# Fitting a Nanobody to a Ferredoxin-Type Protein, One Step at a Time

The target is a MauM/NapG family ferredoxin-type protein from Sutterella, or possibly one domain of it. The binder is a nanobody, a single antibody domain that reaches its target mainly through three loops. Every structure and every outcome below was computed, not measured, and any of the binding predictions may be mistaken.

Target sequence: MSRQPPSLGRRAFLEAALASGCAAAAGTFLLSMVPSRESAAAWRPRPPGASLESDFLAACARCGQCVVACPYGTLRLAGMFDPAPAGTPYFTPRSIPCEMCRDLPCVKACPTGALNPKLEDVRNAKMGVAVVDPNACLSWQGLRCEVCFRECPEAGRAITIETHPRELSKHAVFVPIIHPDACTGCGLCEKGCPTDEASIRVADPRGVLGTIGSHYRLSWLSEDDPKNTRRETTPEKSVPKNDPNPASDSAESAPGLDYLNSGDVP

Starting nanobody: QVQLVESGGGLVQAGGSLRLSCAASGFTGPITYPAWYRQAPGKEREWVAAISLSDGETKYADSVKGRFTISRDNAKNTVYLQMNSLKPEDTAVYYCYVLDDDMYWGQGTQVTVSA

The two are predicted to dock like this:
Amino acid sequence: MSRQPPSLGRRAFLEAALASGCAAAAGTFLLSMVPSRESAAAWRPRPPGASLESDFLAACARCGQCVVACPYGTLRLAGMFDPAPAGTPYFTPRSIPCEMCRDLPCVKACPTGALNPKLEDVRNAKMGVAVVDPNACLSWQGLRCEVCFRECPEAGRAITIETHPRELSKHAVFVPIIHPDACTGCGLCEKGCPTDEASIRVADPRGVLGTIGSHYRLSWLSEDDPKNTRRETTPEKSVPKNDPNPASDSAESAPGLDYLNSGDVP
Amino acid sequence: QVQLVESGGGLVQAGGSLRLSCAASGFTGPITYPAWYRQAPGKEREWVAAISLSDGETKYADSVKGRFTISRDNAKNTVYLQMNSLKPEDTAVYYCYVLDDDMYWGQGTQVTVSA
Repeated sequence: MSRQPPSLGRRAFLEAALASGCAAAAGTFLLSMVPSRESAAAWRPRPPGASLESDFLAACARCGQCVVACPYGTLRLAGMFDPAPAGTPYFTPRSIPCEMCRDLPCVKACPTGALNPKLEDVRNAKMGVAVVDPNACLSWQGLRCEVCFRECPEAGRAITIETHPRELSKHAVFVPIIHPDACTGCGLCEKGCPTDEASIRVADPRGVLGTIGSHYRLSWLSEDDPKNTRRETTPEKSVPKNDPNPASDSAESAPGLDYLNSGDVP
Repeated sequence: QVQLVESGGGLVQAGGSLRLSCAASGFTGPITYPAWYRQAPGKEREWVAAISLSDGETKYADSVKGRFTISRDNAKNTVYLQMNSLKPEDTAVYYCYVLDDDMYWGQGTQVTVSA
């Protein structure tokens, strides 16, 4: 008898494996009880200068120097129960967005270059990508709102206000369109969004393509637009070169990154 | 081609000292962001020490402050880790790290500290 019996879920799984001869329905049920990666969907942006998650995790000293250096209190170190590996820096745009400091104090404070010092202009940062939910956005619902445009430090490049025809009206609505090639993912737009749950949010670019819900495609493209139907390769699942023992990470190629990195977004 | 080769590891009694060296070759300029990491059996790799390029200051993990010293010799393109007052918990494989156009890692050198 085991001194430490397995959990009920594990026991049920073992019992299904033993019942192989009649197991079609039971096997399917027990496989649905195995935890899947879909239950760990929380994502948070990294400070400016983090590149691939695997490279960042390998080199991050978990020292908190970037958190101390941030003058706005944007950055936090993850605890054991946070949505990022413990000790690594992240931020929550809806709470305190990145202010896009021109002097990049967080990058300069990083002792290992896990926040890459080749990022010399904060406007080239890729912390994430803003995504608008047209079902929740006031502008897409026909109200006048330009808050995300006004809050964006790259307004006119990363975000534009564009006309969109209505089905039942001669009068177009004026809607925000995100241009991922210029969006840094700072989250100033998310912080400022007036809806209770932000209608514009900084998203993991990897999670947007391929698993994009209907609202992402409705943000600025029709279903028939070639940019919505174009298949993109999964982002490179790279281990850093010359790393004989890479840091453990949970990063999997996210389908959304290919869509956003392709340059097909209007 | 870029290479990092560590040396100087070995077996030492607690309280002793070791000096690790990391010879860097294949770089066209000075070493940037030199650092040392270590990985104990059954644990994740952890950062030990670095020289920050932005301010030139040496930085250390709390567990090694006052006992370890990172240094560099630009003429030899070599990074050093002087490890003093070694403890059994310092037992690990030590990896040299440099950032250039990419992140480069050495193969590791074993350090074993006996009680």

Residues are numbered sequentially along each chain as shown, not by an antibody scheme.

## The site and the starting contacts

The nanobody sat against two neighboring parts of the target. One was a helix carrying Asp55, Ala58 and Ala59. The other ran from Lys108 through a loop containing Pro111, Thr112, Gly113 and Pro117. Much of this surface is small or greasy, with exposed backbone that can take part in hydrogen bonds and a few charged residues around it.

In the starting model, the binder's Tyr33, in the first loop, lay against Pro111, Thr112, Gly113 and Pro117. From the second loop, Ala50, Ser52 and Lys59 met Pro111, while Ser54 hydrogen-bonded to the backbone of Lys108. In the third loop, Tyr97 touched Ala59 and Thr112 and hydrogen-bonded to the Thr112 backbone, Leu99 covered Gly113 and Pro117, and Met103 rested on Asp55 and Ala59. The framework helped too: Tyr37 hydrogen-bonded to the backbone of Ala59, Trp47 touched Ala61, Trp105 touched Ala58, and Glu44 formed a salt bridge with the target's Arg62.

Each step below tried one or two replacements on the running best, which at first was the starting design.

## The third loop beside Asp55, and the first loop

The first step was M103P, near the end of the third loop. Met103 had offered a long, flexible, greasy side chain to the target's Asp55 and Ala59. According to the prediction, the M103P variant bound the target far worse than the running best, so the starting design stayed in place. The model gave no trustworthy placement for the new loop, so its contacts can't be read. Proline is shorter and more rigid than methionine, which may have made this surface harder to cover.

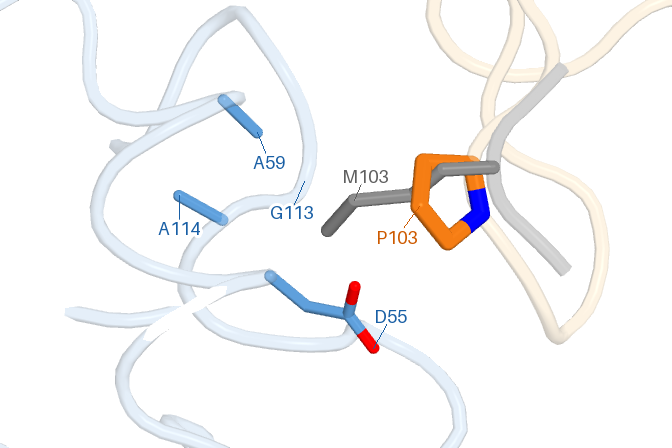
The M103P replacement, with the old side chain in gray, the new one in orange and target residues Asp55, Ala59, Gly113 and Ala114 in blue. Only one of the repeated predictions is pictured each time, with dashes for its possible hydrogen bonds; some don't hold up in repeat predictions, and the text doesn't count them.

The next step paired Y33I with M103D. Tyr33 had spread its ring over Pro111, Thr112, Gly113 and Pro117, and Met103 had its contacts with Asp55 and Ala59. Regarding the target, the double variant was predicted to be a much worse binder than the running best, and it was set aside. Again there was no reliable pose to examine. The new aspartate would have put a negative charge where methionine had met the target's own Asp55, a plausible source of repulsion, but the pair can't show how much each replacement mattered.

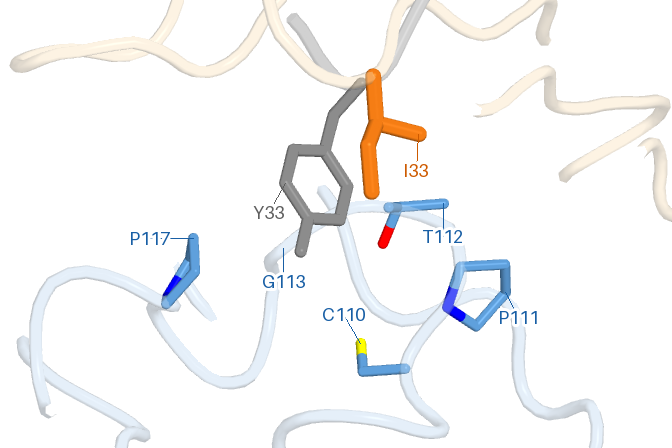
The Y33I replacement, laid onto the earlier design's pose, with target residues Cys110, Pro111, Thr112, Gly113 and Pro117.

D102G came next, also in the third loop. Asp102 had sat close to the target's Asp55, two negative charges near each other. Looking at D102G, the predicted binding verdict was strongly unfavorable, and the running best didn't change. The new pose was too uncertain to interpret. Removing a like charge might have been expected to help, so the starting contacts don't explain this result.

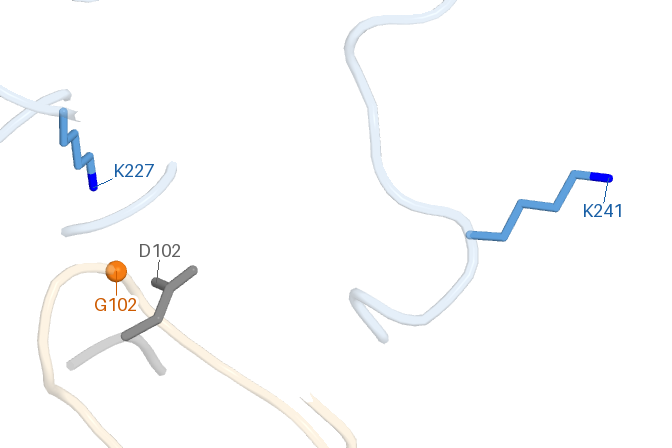
The D102G replacement, with target residues Lys227 and Lys241.

## Position 33, facing Pro111

Y33N returned to the first loop, this time alone. It exchanged the broad ring over Pro111, Thr112, Gly113 and Pro117 for a small polar side chain. The Y33N variant bound the target better, probably, and it became the running best. Asn33 kept contact with Pro111 and Thr112 and added a hydrogen bond to the Pro111 backbone. The binder's Leu53 now touched Pro117. A compact polar group able to pair with exposed backbone may suit this spot better than the larger ring.

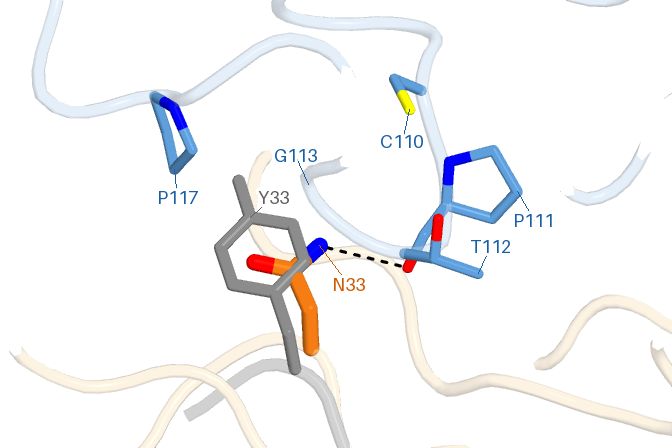
The Y33N replacement, with target residues Cys110, Pro111, Thr112, Gly113 and Pro117.

## Position 52, between Lys108 and Pro111

The following step, S52D, was in the second loop. In the running best, Ser52 came near Lys108, Cys110 and Pro111 but made only marginal contact. With S52D, the binder was predicted to hold the target much less firmly, so the Y33N design remained the running best. Asp52 stayed just as marginal, and no salt bridge with Lys108 appeared. Meanwhile, Leu53 lost Pro117 and Ser54 lost its packing against Lys108. The acid may have unsettled its neighbors without earning a contact of its own.

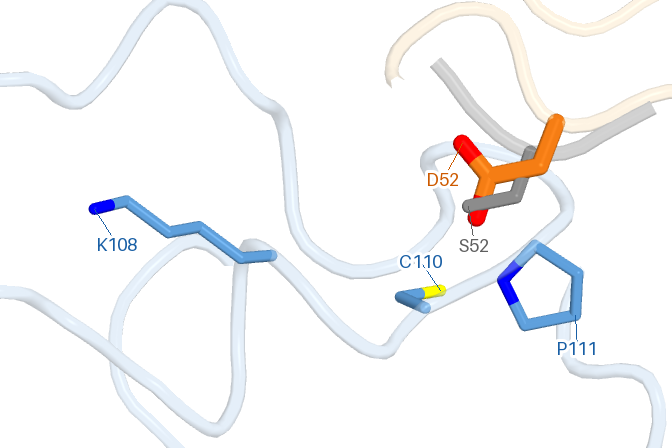
The S52D replacement, with target residues Lys108, Cys110 and Pro111.

Position 52 was replaced again in a pair, S52K with Y104H. Ser52 still made only slight contact, while Tyr104, late in the third loop, lay against the target's Asn242. Mutant S52K and Y104H: predicted target binding was enhanced, and both replacements were carried forward with Y33N. Lys52 now lay along Ala109 and Pro111, whereas His104 had no steady contact. Elsewhere, Lys59 gained a hydrogen bond to Gln65, and Asp102 packed on Lys227. Lysine's longer side chain probably allowed the extra reach at position 52, but the pair doesn't reveal which replacement brought the gain.

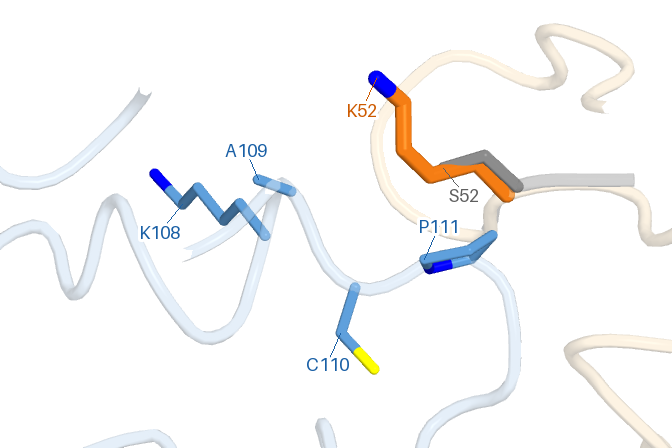
The S52K replacement, with target residues Lys108, Ala109, Cys110 and Pro111.

## Tyr97, Leu53 and Asp102

Y97N changed a central residue of the third loop. Tyr97 had packed on Ala59 and Thr112 while hydrogen-bonding to the Thr112 backbone. According to the prediction, the Y97N variant bound the target far worse than the running best, and it was dropped. No dependable new pose emerged. Asparagine is polar but much smaller than tyrosine and has no aromatic ring, so it probably couldn't fill the same space.

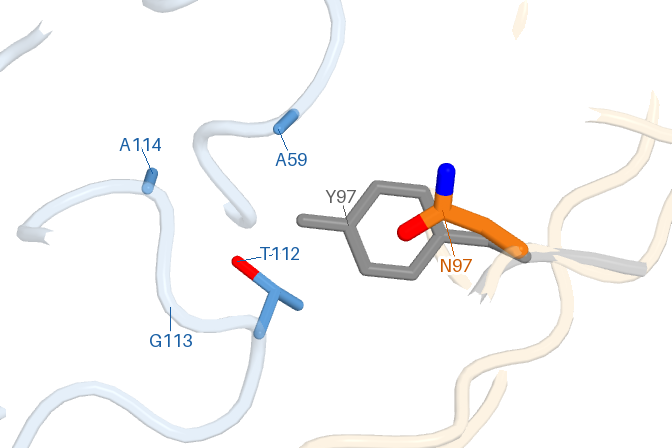
The Y97N replacement, laid onto the earlier design's pose, with target residues Ala59, Thr112, Gly113 and Ala114.

The next step joined L53Y in the second loop with D102P in the third. Leu53 had rested on Pro117. Asp102 had formed a salt bridge with Lys227, although it also sat close to the like-charged Asp225. Regarding the target, this double variant was predicted to be a much worse binder, and the running best held its place. Tyr53 still touched Pro117, but Pro102 had no steady contact. Asn33 gained Gly113, while Trp105 lost Ala59. The loss of the charged pairing with Lys227 is a reasonable suspect, though the two replacements weren't tested apart.

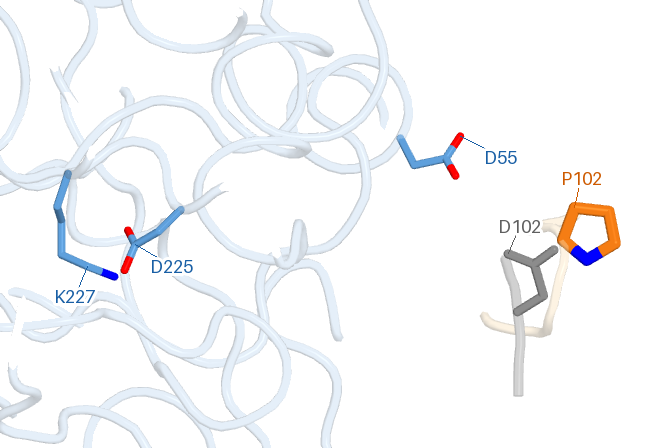
The D102P replacement, with target residues Asp55, Asp225 and Lys227.

## The second loop: Ser54 and Ile51

S54I replaced a small polar residue with a greasy one. Ser54 had packed on Lys108 and hydrogen-bonded to its backbone. Looking at S54I, the predicted binding verdict was unfavorable, and the variant wasn't kept. Ile54 still packed on Lys108, but the hydrogen bond was gone, as was the packing of Asp102 on Lys227. Isoleucine's side chain can't form hydrogen bonds, which probably accounts for part of the loss.

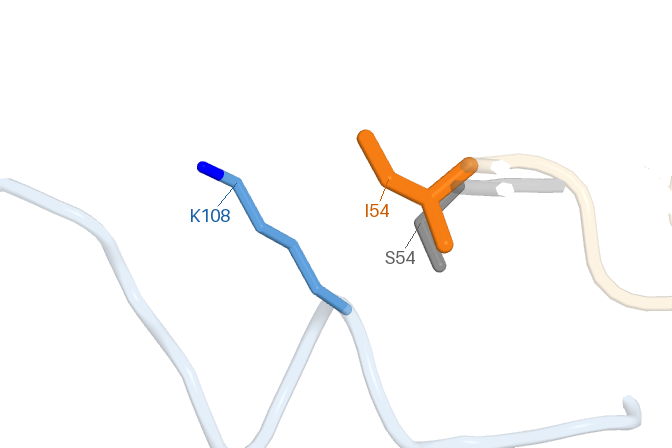
The S54I replacement, with target residue Lys108.

I51V was a subtler replacement, trimming one greasy side chain to a slightly smaller one. Ile51 had only grazed Pro111. The I51V variant bound the target about equally, probably, and the running best was left unchanged. Val51 grazed Pro111 in the same way. In this model, Lys59 lost its hydrogen bond to Gln65 and Asp102 lost its packing on Lys227, yet the prediction hardly moved. So similar a side chain, in so little contact, probably had little to alter.

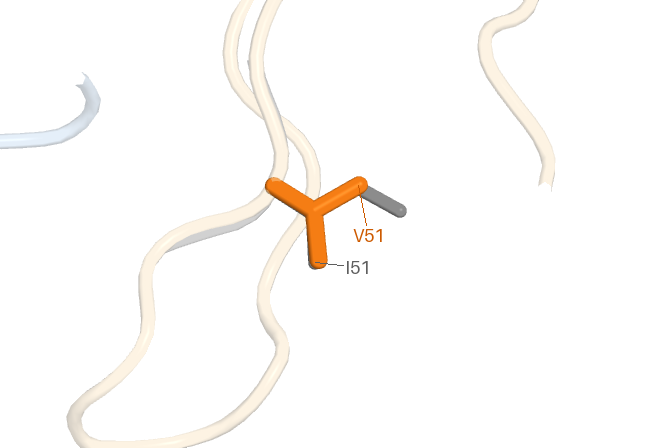
The I51V replacement, with no target residue close enough to be drawn.

## The middle of the third loop: Tyr97 and Leu99

Y97T was a second single replacement of the tyrosine that touched Ala59 and Thr112 and hydrogen-bonded to the Thr112 backbone. With Y97T, the binder was predicted to hold the target far less firmly, and the running best stood. Thr97 had no steady contact. Asn33 gained Gly113, Tyr37 gained Thr112, and the backbone of Asp101 hydrogen-bonded to Asn116. Against that, Leu99 lost Gly113, Asp102 lost its packing on Lys227, and Met103 lost Asp55. Threonine has a hydroxyl group, but it is probably too small to replace tyrosine's reach.

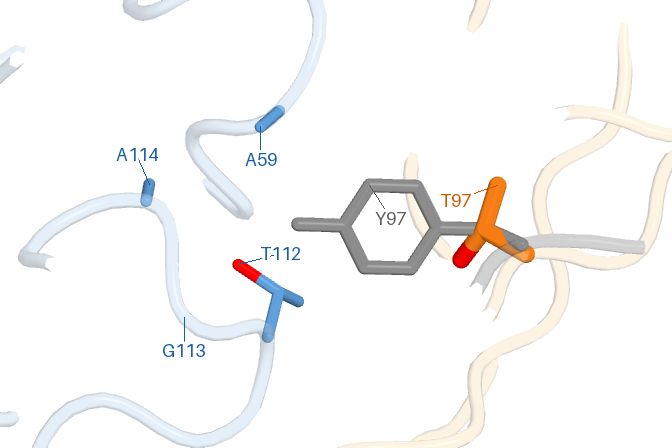
The Y97T replacement, with target residues Ala59, Thr112, Gly113 and Ala114.

Another step combined K59I with Y97W. Lys59 had touched Pro111 and hydrogen-bonded to Gln65, and Tyr97 had its usual contacts with Ala59 and Thr112. Mutant K59I and Y97W: predicted target binding was greatly diminished, and neither replacement was adopted. Ile59 kept Pro111 but lost Gln65. Trp97 kept Ala59 but lost Thr112 and the backbone hydrogen bond. Asn33 gained Gly113, and Trp105 lost Ala59. Tryptophan supplies a large ring but not tyrosine's hydroxyl, a likely weakness here, although K59I may have contributed.

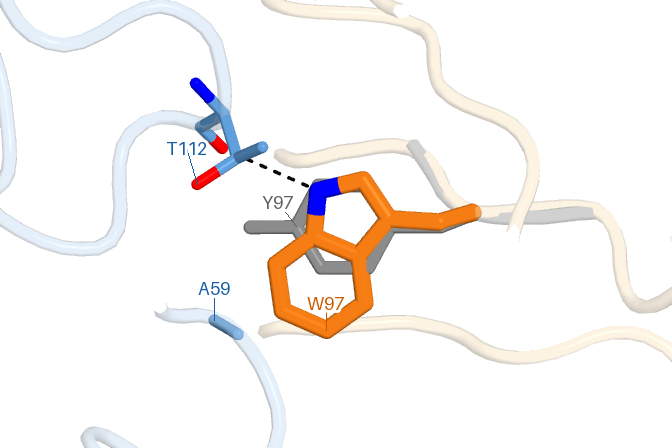
The Y97W replacement, with the old binder laid onto the new pose and target residues Ala59 and Thr112.

L99R put a long, positively charged side chain where Leu99 had covered Gly113 and Pro117. According to the prediction, the L99R variant bound the target far worse than the running best, which stayed as it was. Yet Arg99 appeared well connected: it packed on Gly113, Asn116 and Pro117, and hydrogen-bonded to Asn116 and to the Gly113 backbone. Tyr37 also gained Thr112, while Asp102 lost its packing on Lys227. The contacts alone don't explain the result. One possibility is the cost of placing a charge where a greasy side chain had fitted.

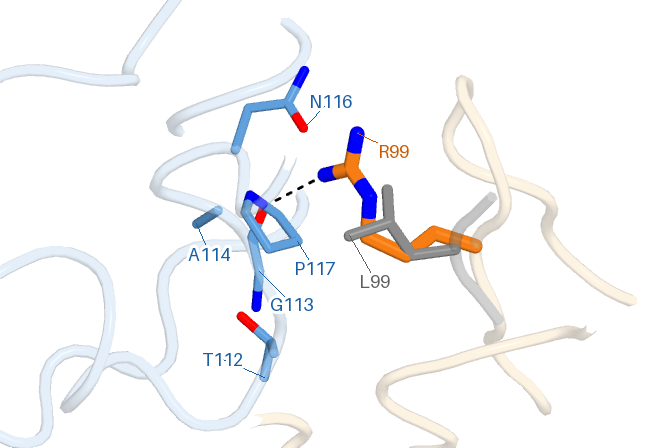
The L99R replacement, with target residues Thr112, Gly113, Ala114, Asn116 and Pro117.

## Asn33 together with the acidic residues

N33T was tried with D101L. Asn33 had hydrogen-bonded to the Pro111 backbone and packed on Thr112, and Asp101 had formed a salt bridge with the target's Lys118. Regarding the target, the double variant was predicted to be a much worse binder, so both original residues stayed. No pose was reliable enough to show new contacts. Leucine carries no charge and can't form that salt bridge, which may be part of the reason, but the effect of N33T can't be separated from it.

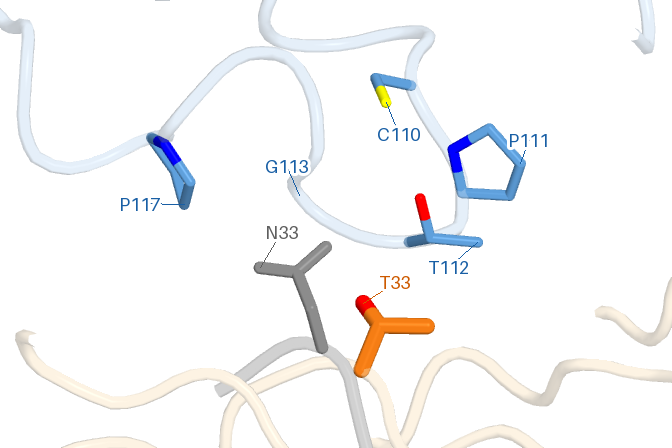
The N33T replacement, with target residues Cys110, Pro111, Thr112, Gly113 and Pro117.

N33K came with D102S. Asn33 had the same contacts as before, and Asp102 had its salt bridge with Lys227 despite the nearby Asp225. Looking at N33K and D102S, the predicted binding verdict was strongly unfavorable, and the running best was retained. Once more the pose was too uncertain to read. Serine is uncharged, so it couldn't have kept the salt bridge, but how the blame divides between the two replacements is unknown.

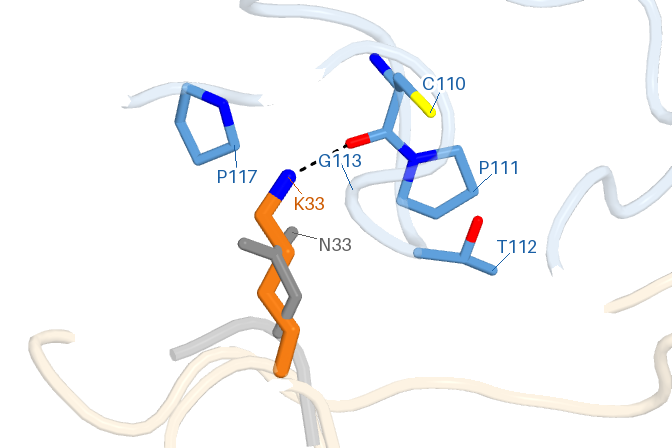
The N33K replacement, with target residues Cys110, Pro111, Thr112, Gly113 and Pro117.

## Tyr97, Leu99 and Met103

Y97L and L99V were made together. Tyr97 had contributed its packing on Ala59 and Thr112 and its hydrogen bond, and Leu99 had covered Gly113 and Pro117. The double variant bound the target much worse, probably, and wasn't carried forward. Both new side chains only skimmed the target. Asn33 gained contacts with Pro111 and Gly113 and a hydrogen bond to the Cys110 backbone, but Trp47 lost Pro111 and Lys59 lost Gln65. Two smaller side chains in adjoining parts of the loop probably left the surface poorly filled.

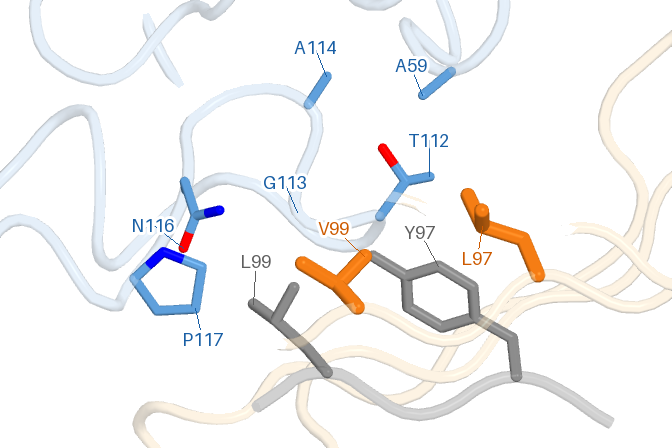
The Y97L and L99V replacements, with target residues Ala59, Thr112, Gly113, Ala114, Asn116 and Pro117.

M103Y exchanged the flexible methionine on Asp55 and Ala59 for an aromatic ring. With M103Y, the binder was predicted to hold the target less firmly, and Met103 stayed. Tyr103 kept both contacts and added Ser51, so the contacts don't explain the drop. The stiffer, bulkier ring may simply have fitted less well.

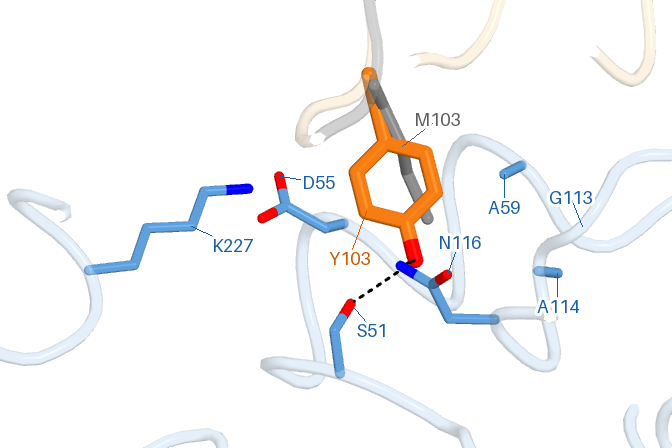
The M103Y replacement, with target residues Ser51, Asp55, Ala59, Gly113, Ala114, Asn116 and Lys227.

## The final design

The overall best was the design carrying Y33N, S52K and Y104H, which was predicted to bind better than the starting nanobody.

Final nanobody: QVQLVESGGGLVQAGGSLRLSCAASGFTGPITNPAWYRQAPGKEREWVAAIKLSDGETKYADSVKGRFTISRDNAKNTVYLQMNSLKPEDTAVYYCYVLDDDMHWGQGTQVTVSA

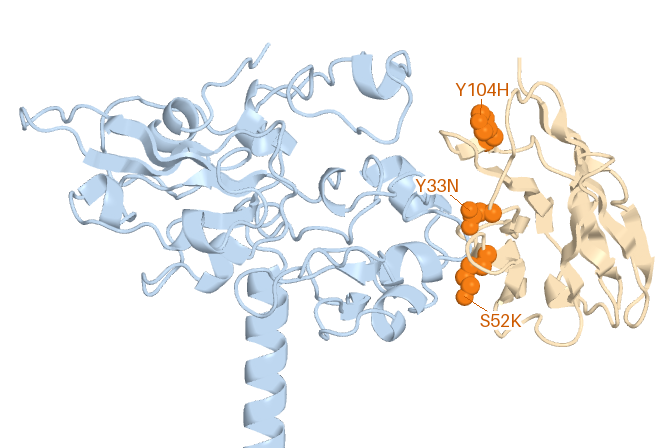
The whole final complex, with the target in pale blue, the binder in pale orange and the side chains that differ from the start shown as orange spheres.

## What this target wants from a binder

The predictions favor a third loop centered on Tyr97, which combines an aromatic ring over Ala59 and Thr112 with a hydrogen bond to the Thr112 backbone. Asparagine and threonine alone both fared far worse; tryptophan and leucine did too, though each had a companion. Beside it, Leu99 suits Gly113 and Pro117. Arginine was far worse despite its hydrogen bonds, and valine failed only as part of a pair. Met103 is best left flexible and greasy: proline was far worse and tyrosine worse, while aspartate was tried only in a pair.

At position 33, the predictions favor a small polar asparagine that reaches the Pro111 backbone. It outdid tyrosine directly, but isoleucine, threonine and lysine were tested only with other replacements. At position 52, a long lysine is favored and a short acid is best avoided, with the caution that S52K arrived together with Y104H. Ser54 should keep its hydrogen bond to the Lys108 backbone, while position 51 seems to tolerate a similar greasy residue.

Acidic residues at 101 and 102 pair with Lys118 and Lys227 in the final model, and the predictions favor keeping both. The evidence is firmest for Asp102, where glycine alone was far worse, though in the starting design and without a clear explanation; Asp101 was changed only in a pair. Tyr37, Trp47, Ala50 and Trp105 also touch the target but were never varied, so their importance remains untested. The broader lesson is that a longer contact list didn't guarantee a better prediction: the side chain also has to suit the surface it covers.